Designing a minibinder for a single-stranded DNA-binding protein

The target is a single-stranded DNA-binding protein from Actinomycetota, a type of protein that coats and protects exposed DNA strands. The starting binder, 77 residues long, pairs one of its strands with a target strand and lays its helix against the adjoining loop and a nearby acidic helix.

Target sequence: MAGDTTITIVGNLTADPELRFTPSGAAVANFTVASTPRIYDRQTGEWKDGEALFLRCNIWREAAENVAESLTRGARVIVSGRLKQRSFETREGEKRTVIEVEVDEIGPSLRYATAKVNKASRSGGFGSGSRPAPAQTSSASGDDPWGSAPASGSFGGGDDEPPF

Starting binder sequence: QLTIDLRGRRLTYDGEEVELRYDPANNGMFYFDMREPGSDRLRKIYIDPLGMTPEEVDRLAVAIARYLRRRARRRQQ

A model of the two together, with the target as the first chain:
């Protein structure tokens, strides 16, 4: 909604993402990102760790499943999302306020690692939705924009920009 | 086909049955173990058993079955 506070954080997972399914059948993955800044200590002339920032993150649906299958404790990640504050009462009647990130995008940081990316299957594919994924239907003028990409001077009347 | 028996703490998928275990440290949720590909390691998949209607249990079963089918297709590639 308008007024959302967006955040981008880079850090490490403190534990494996927890995958669960809600009563409505939606998948959600919960995880915590620890971001530890490096600060310069002028007295020693050395860089040292500052206080870690811990942010609880939630990601929903297919992306939750992808996170659970792709990322493990200690993985360095880049997270973009929206900050949400949630308040509740404990059993003792104390009010508690927590700040969480509703994740819009997440990926592994490649600063210290490599990654192999596998295309995920489409969700909800009853029938036709589960079959055509390998051929990619985002072709410019038909079915296969990359299998027969035209030379620069051969643009027909059906020119479209490739999907990126 | 996936079925969930919350009272009996059982989940059945394609004729294989697994136990739904209780995790009191994680909000009293149930979970089952699923084998990681090419490994002896297990991953826990959580469900929240409280307050579910039969219709919600059915939706949950469909959602988990969909996830397991997509995961299986990835391994065959």
């Amino acid at each position: 909604m308008a007024g959302d506070t967006t955040i981008t954080i880079v850090g490490n997972l403190t534990a494996d993402p927890e995958l669960r399914f809600t009563p409505s059948g939606a998948a959600v993955a919960n995880f915590t990102v620890a971001s530890t800044p490096r600060i310069y200590d002028r007295q020693t002339g050395e860089w040292k760790d500052g206080e870690a920032l811990f942010l609880r993150c939630n990601i929903w649906r297919e992306a939750a499943e992808n996170v659970a299958e792709s990322l493990t404790r200690g993985a360095r990640v880049i997270v973009s999302g929206r900050l949400k504050q949630r308040s509740f009462e404990t059993r003792e009647g104390e009010k508690r306020t927590v700040i969480e990130v509703e994740v819009d995008e997440i990926g592994p940081s490649l600063r210290y690692a490599t990654a192999k990316v596998n295309k995920a299957s489409r969700s909800g594919g009853f029938g036709s939705g589960s079959r055509p994924a390998p051929a990619q239907t985002s072709s410019a003028s038909g079915d296969d924009p990359w299998g027969s990409a035209p030379a620069s001077g051969s643009f027909g009347g059906g020119d479209d920009e490739p999907p990126f | 086909q996936l079925t969930i028996d919350l009272r009996g703490r059982r989940l059945t998928y394609d004729g294989e049955e697994v136990e739904l275990r209780y995790d009191p440290a994680n909000n009293g949720m149930f979970y089952f173990d699923m084998r990681e590909p090419g490994s002896d390691r297990l991953r826990k998949i959580y469900i929240d058993p409280l307050g579910m209607t039969p219709e919600e249990v059915d939706r949950l079963a469909v959602a988990i079955a969909r996830y397991l089918r997509r995961r299986a297709r990835r391994r065959q590639q």

All structures here are predicted, and every change in binding is a computational model's assessment of them, not a measurement. Each variant adds binder mutations to the working design, the best one so far.

Q: What does R43->F/R70->I/R74->Y do? Binder R43 hydrogen-bonds to the backbone of target A68, R70 forms a salt bridge with target E65, and R74 grazes target E69, N118 and S121.

A: It is predicted to diminish binding sharply, and no reliable bound arrangement emerges. Removing three positive charges near an acidic helix is a likely cause. The starting binder remains the working design.

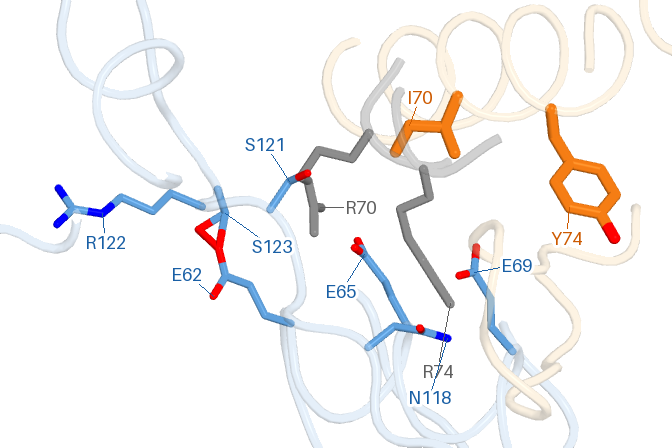
R70->I/R74->Y laid onto the earlier pose near target E65, E69 and S121, with old side chains gray, new ones orange and target residues blue. In every panel, a dashed line is a polar contact in that particular model; the text goes by what most predictions agree on, which may be fewer bonds.

Q: How does Y46->V/R74->A fare? Binder Y46 rests against target E18 and R20 and pairs its backbone with target L19 and F21, while binder R74 makes only glancing contact.

A: The variant comes out behind in the prediction and is dropped. V46 keeps those contacts and A74 has no stable partner. The binder shifts, its K44 gaining a salt bridge to target E18 and its Y67 losing a hydrogen bond to target E69. Valine may cover the target strand less fully.

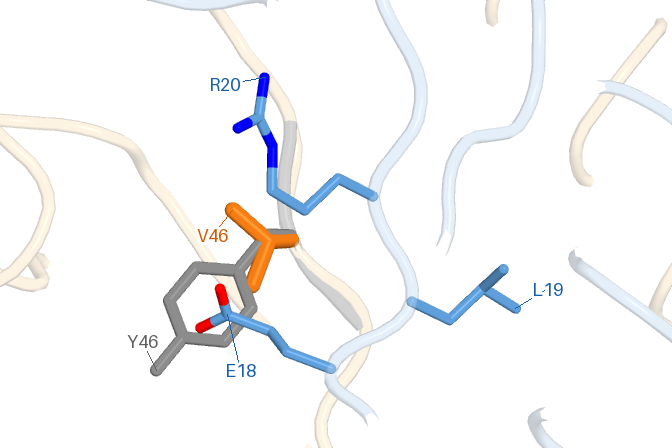
Y46->V beside target E18, L19 and R20, with the old binder overlaid on the new pose.

Q: What about L60->H/R70->K? In the binder helix, L60 lies against target F21 and R70 pairs with target E65.

A: The calculation strongly disfavors this pair and cannot place the binder with confidence. Histidine may be too polar for the phenyl ring, or lysine may keep arginine's charge without matching its reach and hydrogen bonding.

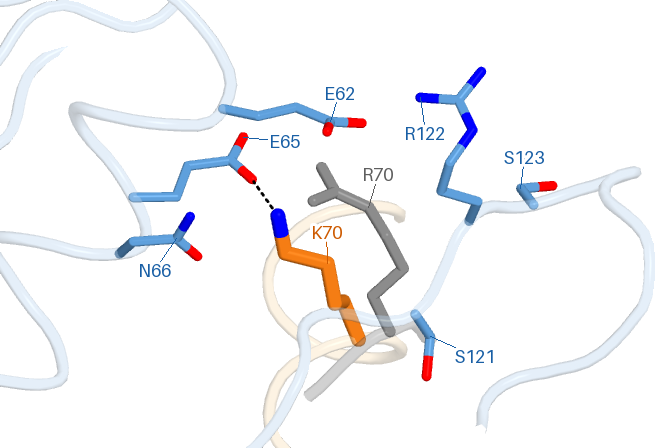
R70->K near target E62, E65 and N66.

Q: What follows from M29->Y/R70->W? Binder M29 leans on target R20, and R70 supplies the salt bridge to target E65.

A: These mutations are expected to hurt badly, leaving no dependable pose. Every replacement of binder R70 so far shares this fate, which suggests the arginine matters, though each comes with other mutations.

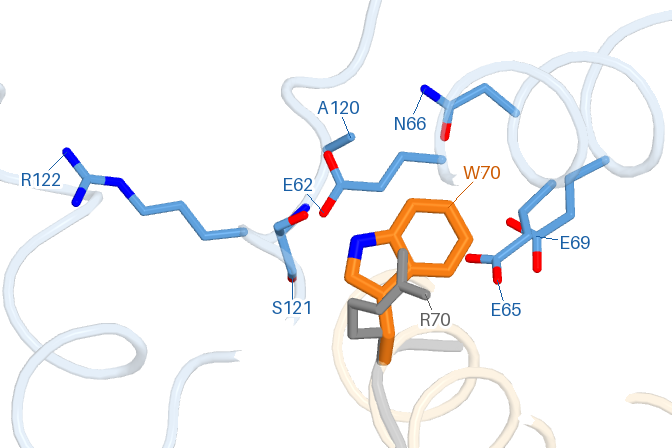
R70->W laid onto the earlier pose near target E62, E65, N66 and E69.

Q: How does K44->R/R73->K compare? Binder K44 just brushes target L19, as R73 does target S121.

A: It is disfavored by the calculation. R44 still brushes L19, and K73 has no lasting contact. Although charge is preserved, the binder moves, its I45 leaving target L19 and its R71 losing a salt bridge to target E69. Those indirect losses may explain the result.

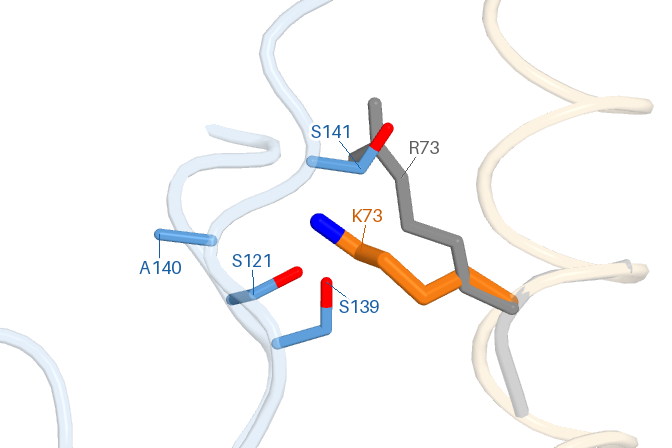
R73->K near target S121 and S139, with the old binder overlaid on the new pose.

Q: What happens with V62->A/A63->G/Y67->H? Binder V62 has no regular partner, A63 touches target F21 and G25, and Y67 spans target L19, F21, E65 and E69, hydrogen-bonding to the last.

A: The trio is predicted to diminish binding and is set aside. In a shifted pose, A62 stays free, G63 only skims its neighbors, and binder R59 meets target S24. H67 hydrogen-bonds to target E65 but gives up E69, so the smaller ring may span this patch less well.

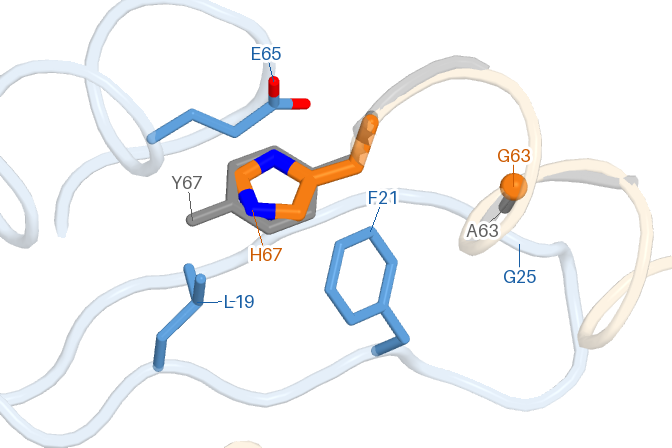
Y67->H/A63->G near target L19, F21, G25 and E65, with the old binder overlaid on the new pose.

Q: What comes of L60->I/R74->Q? Binder L60 rests on target F21, and R74 grazes target E69, N118 and S121.

A: Predicted binding is about unchanged, so the starting binder stays. I60 lies against target T22 and P23 instead, and Q74 remains peripheral. The repositioned binder reaches D160, E161 and F164 in the target's tail, but its M52 leaves target P23. Gains and losses may cancel.

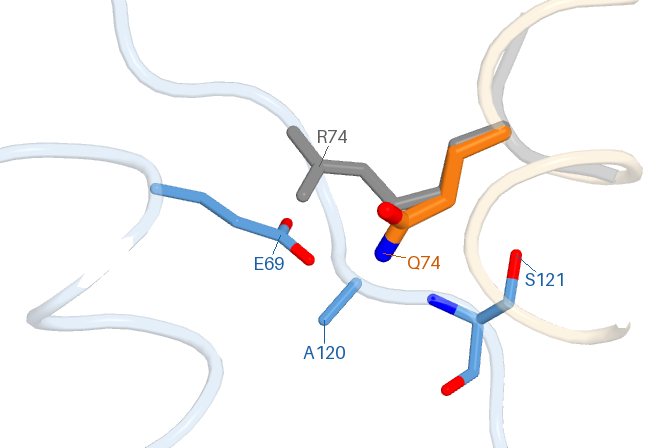
R74->Q near target E69, A120 and S121, with the old binder overlaid on the new pose.

Q: And E56->A/A63->G? Binder E56 sits against target P23, and A63 against target F21 and G25.

A: This pair is predicted to boost binding and becomes the working design. A56 retains P23, while G63 touches only lightly. As the binder resettles, its D48 forms a salt bridge with target R20, and its R59 contacts target S24 and hydrogen-bonds to the P23 backbone. Smaller side chains may let the helix fit this loop better, though neither mutation is tested alone.

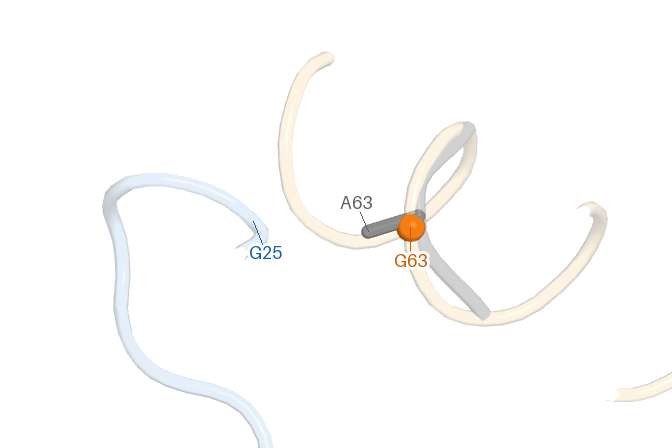
A63->G near target G25, with the old binder overlaid on the new pose.

Q: What does E36->Y/L60->I do? Binder E36, in a loop, has no consistent partner, while L60 now touches target F21, T22 and P23.

A: The variant comes out ahead in the prediction, and both mutations are kept. Y36 hydrogen-bonds to target D16 and rests on T72, while I60 keeps target T22 and P23. With a shift in pose, binder P37 meets target E69, and binder R43 and R70 hydrogen-bond to the backbones of target P17 and S121, respectively. Tyrosine plausibly suits an acidic neighbor better than glutamate does, but its effect is not isolated.

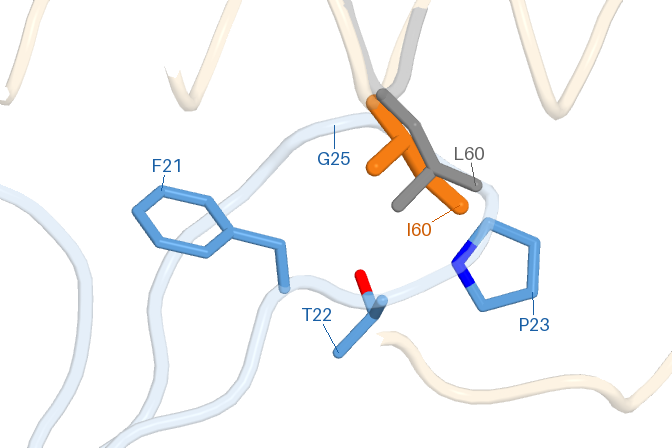
L60->I near target F21, T22 and P23, with the old binder overlaid on the new pose.

Q: How does R35->K/G38->Y fare? Binder R35 shares a backbone hydrogen bond with target P145, and G38 has no fixed contact.

A: The calculation finds little difference, and neither is adopted. K35 keeps the bond and adds target G147, Y38 skims target N118, and binder R9 reaches target P162. These additions appear too minor to matter.

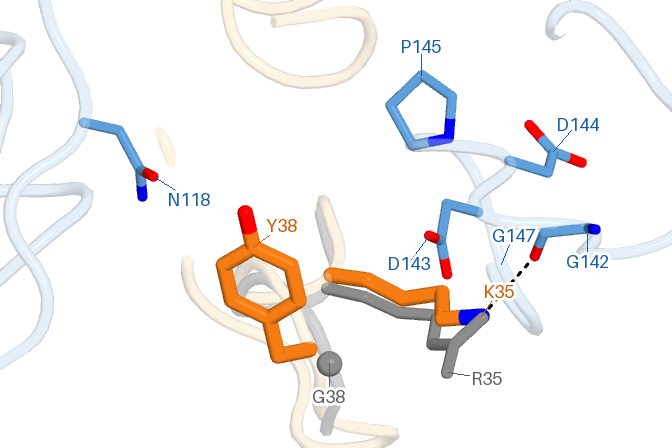
R35->K/G38->Y near target N118, P145 and G147.

Q: What about R35->K/M52->R/R74->L? Binder R35 bonds to the backbone of target P145, M52 is now unengaged, and R74 now forms a salt bridge with target E69.

A: This combination is favored by the calculation and becomes the working design. K35 keeps its backbone bond, hydrogen-bonds to the backbone of target D144, and lies against P145 and G147. R52 meets target F164, and L74 trades the salt bridge for contact with target A120. Binder P24, D48 and I60 also pick up target D160, T22 and F21, respectively. A broader hold on the tail may be responsible, with no single mutation clearly behind it.

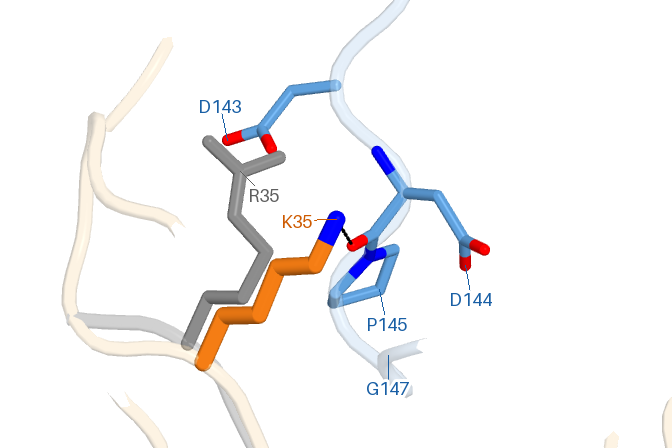
R35->K beside target D143, D144, P145 and G147.

Q: How does L2->A/I45->V compare? Binder L2 has no regular target partner, and I45, on the pairing strand, touches target F21.

A: The prediction is essentially level, so the working design stands. A2 stays free, and V45 touches target L19 and F21, suggesting a smaller branched side chain suffices. New contacts with target E69 and T72 accompany losses at P145 and W146.

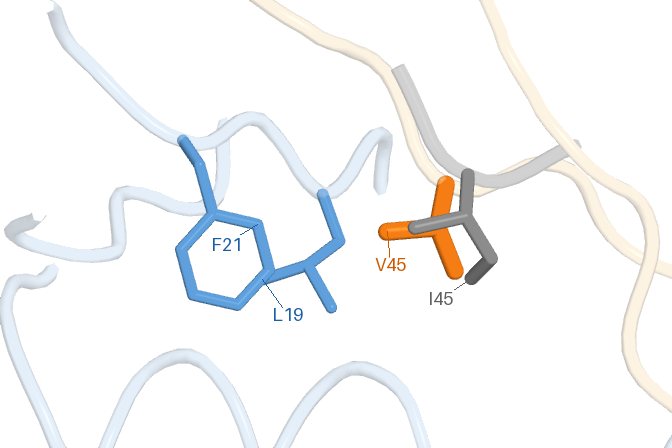
I45->V beside target L19 and F21.

Q: What follows from P37->I/G38->Y? In a binder loop, P37 leans on target E69 and G38 brushes target D143.

A: The pair is expected neither to help nor to hurt, and is not kept. Both new residues hydrogen-bond through their backbones to target E69, and Y38 rests on target N118. Losses elsewhere, including binder Y36's bond to target D16, may offset this.

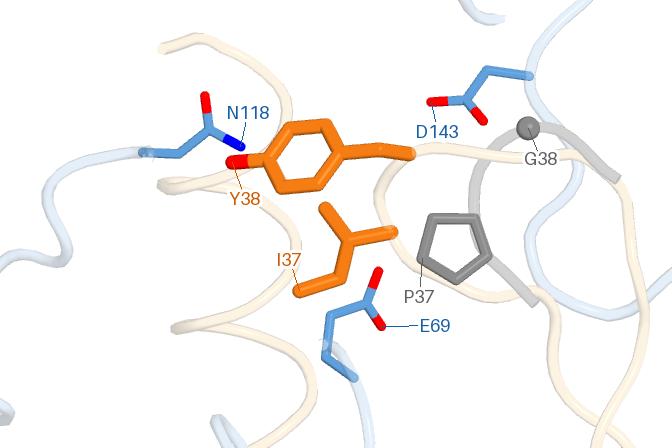
P37->I/G38->Y near target E69, N118 and D143.

Q: What happens with L6->F/E19->S/Y46->W? Binder L6 touches target F164, E19 touches target F155, and Y46 lies along the target strand from E18 to F21.

A: Computed binding hardly moves, leaving the working design in place. F6 loses its partner, S19 only grazes target P150, A151 and S152, and binder I60 leaves target F21. W46 keeps the strand pairing and adds packing against target L19, so a larger ring seems tolerated.

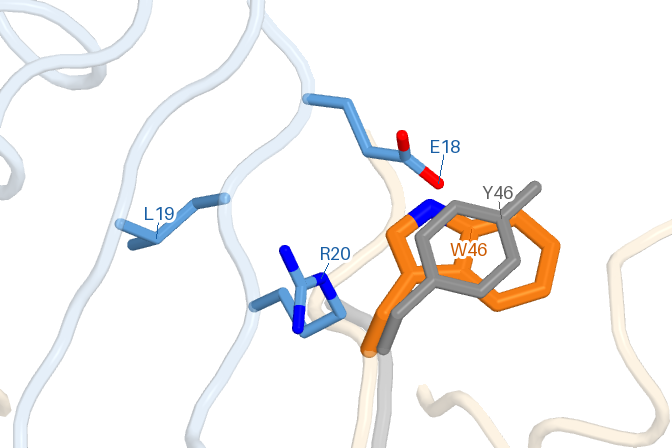
Y46->W beside target E18, L19 and R20.

Q: And R10->L/Y46->R? Binder R10 skims target F155, while Y46 covers target E18 and R20.

A: The variant roughly ties in the prediction and is passed over. L10 makes no lasting contact. R46 preserves the pairing and forms a salt bridge with target E18, but binder N26 loses its hydrogen bond to that glutamate. One polar interaction may simply replace another.

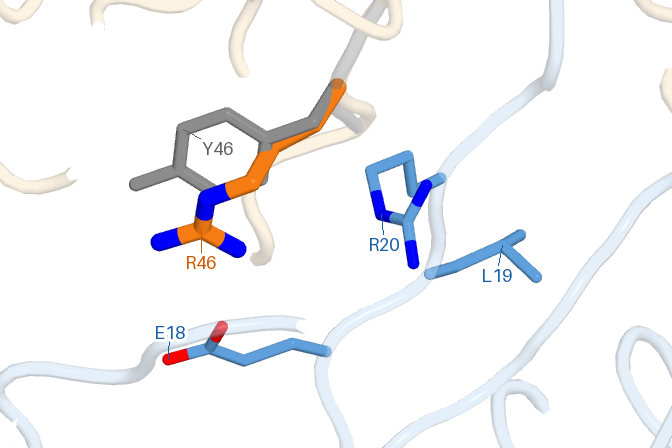
Y46->R beside target E18, L19 and R20, with the old binder overlaid on the new pose.

Q: What comes of Y22->E/I60->L? Binder Y22 lies against target D160, E161 and P162, and I60 against target F21, T22 and P23.

A: The mutations are expected to hurt and are dropped. E22 disengages, and L60 keeps only target F21 and P23. The binder shifts, losing contacts with target F164 and W146. Glutamate probably suffers both from lacking a ring and from repulsion by the acidic tail, though the leucine may contribute.

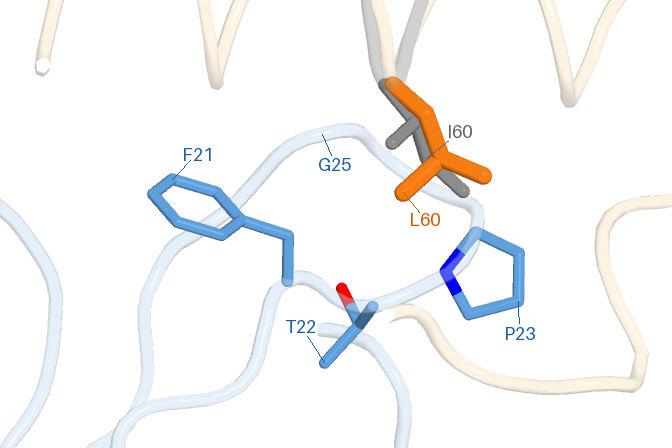
I60->L near target F21, T22 and P23, with the old binder overlaid on the new pose.

Q: What does E19->Y/F32->D/Q77->S do? Binder E19 touches target F155, F32 rests against target W146, and Q77 hydrogen-bonds to the backbone of target K119.

A: It comes out far behind in the prediction. None of the new residues holds a contact. In the altered pose, binder R75 gains a salt bridge to target E69, but binder Y13, E16 and V18 all lose target W146. A charged aspartate likely spoils the nonpolar pocket for that tryptophan, although the other mutations may share the blame.

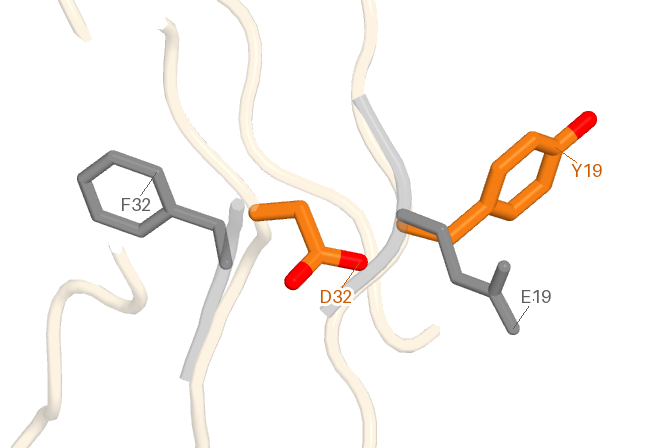
E19->Y/F32->D with the old binder overlaid on the new pose and no target residue near enough to draw.

The best design overall carries R35->K/E36->Y/M52->R/E56->A/L60->I/A63->G/R74->L. It is predicted to bind far better than the starting binder, with a confidently modelled interface.

Final binder sequence: QLTIDLRGRRLTYDGEEVELRYDPANNGMFYFDMKYPGSDRLRKIYIDPLGRTPEAVDRIAVGIARYLRRRARLRQQ

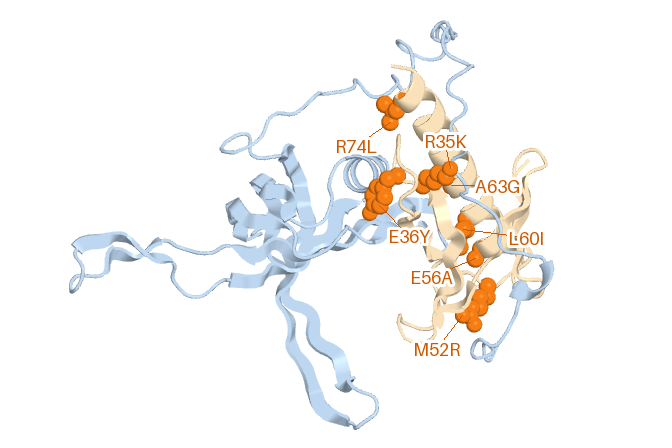
The whole final complex, with the target pale blue, the binder pale orange and the mutated side chains as orange spheres.

The predictions favor a binder that pairs a strand with target residues E18 to F21. Binder position 46 accepts tyrosine, tryptophan or arginine, while the variant with the shorter valine falls behind. Nonpolar side chains at binder 45, 60 and 64 surround target F21, and binder D48 pairs with target R20. Small residues at binder 56 and 63 are favored together beside the target's P23 loop.

Along the target's acidic helix, the calculation favors arginines at binder 43, 70 and 71 and tyrosine at 67, with another tyrosine at 36 reaching target D16. The target's tail is held largely by aromatic and nonpolar residues: binder F32, Y13 and M34 around target W146, and binder Y22 and F30 near target P162. Although mutations are always tested in groups, the predictions argue against replacing binder R70, even with lysine, against histidine at 60 or 67, and against acidic residues in place of the rings at 22 and 32.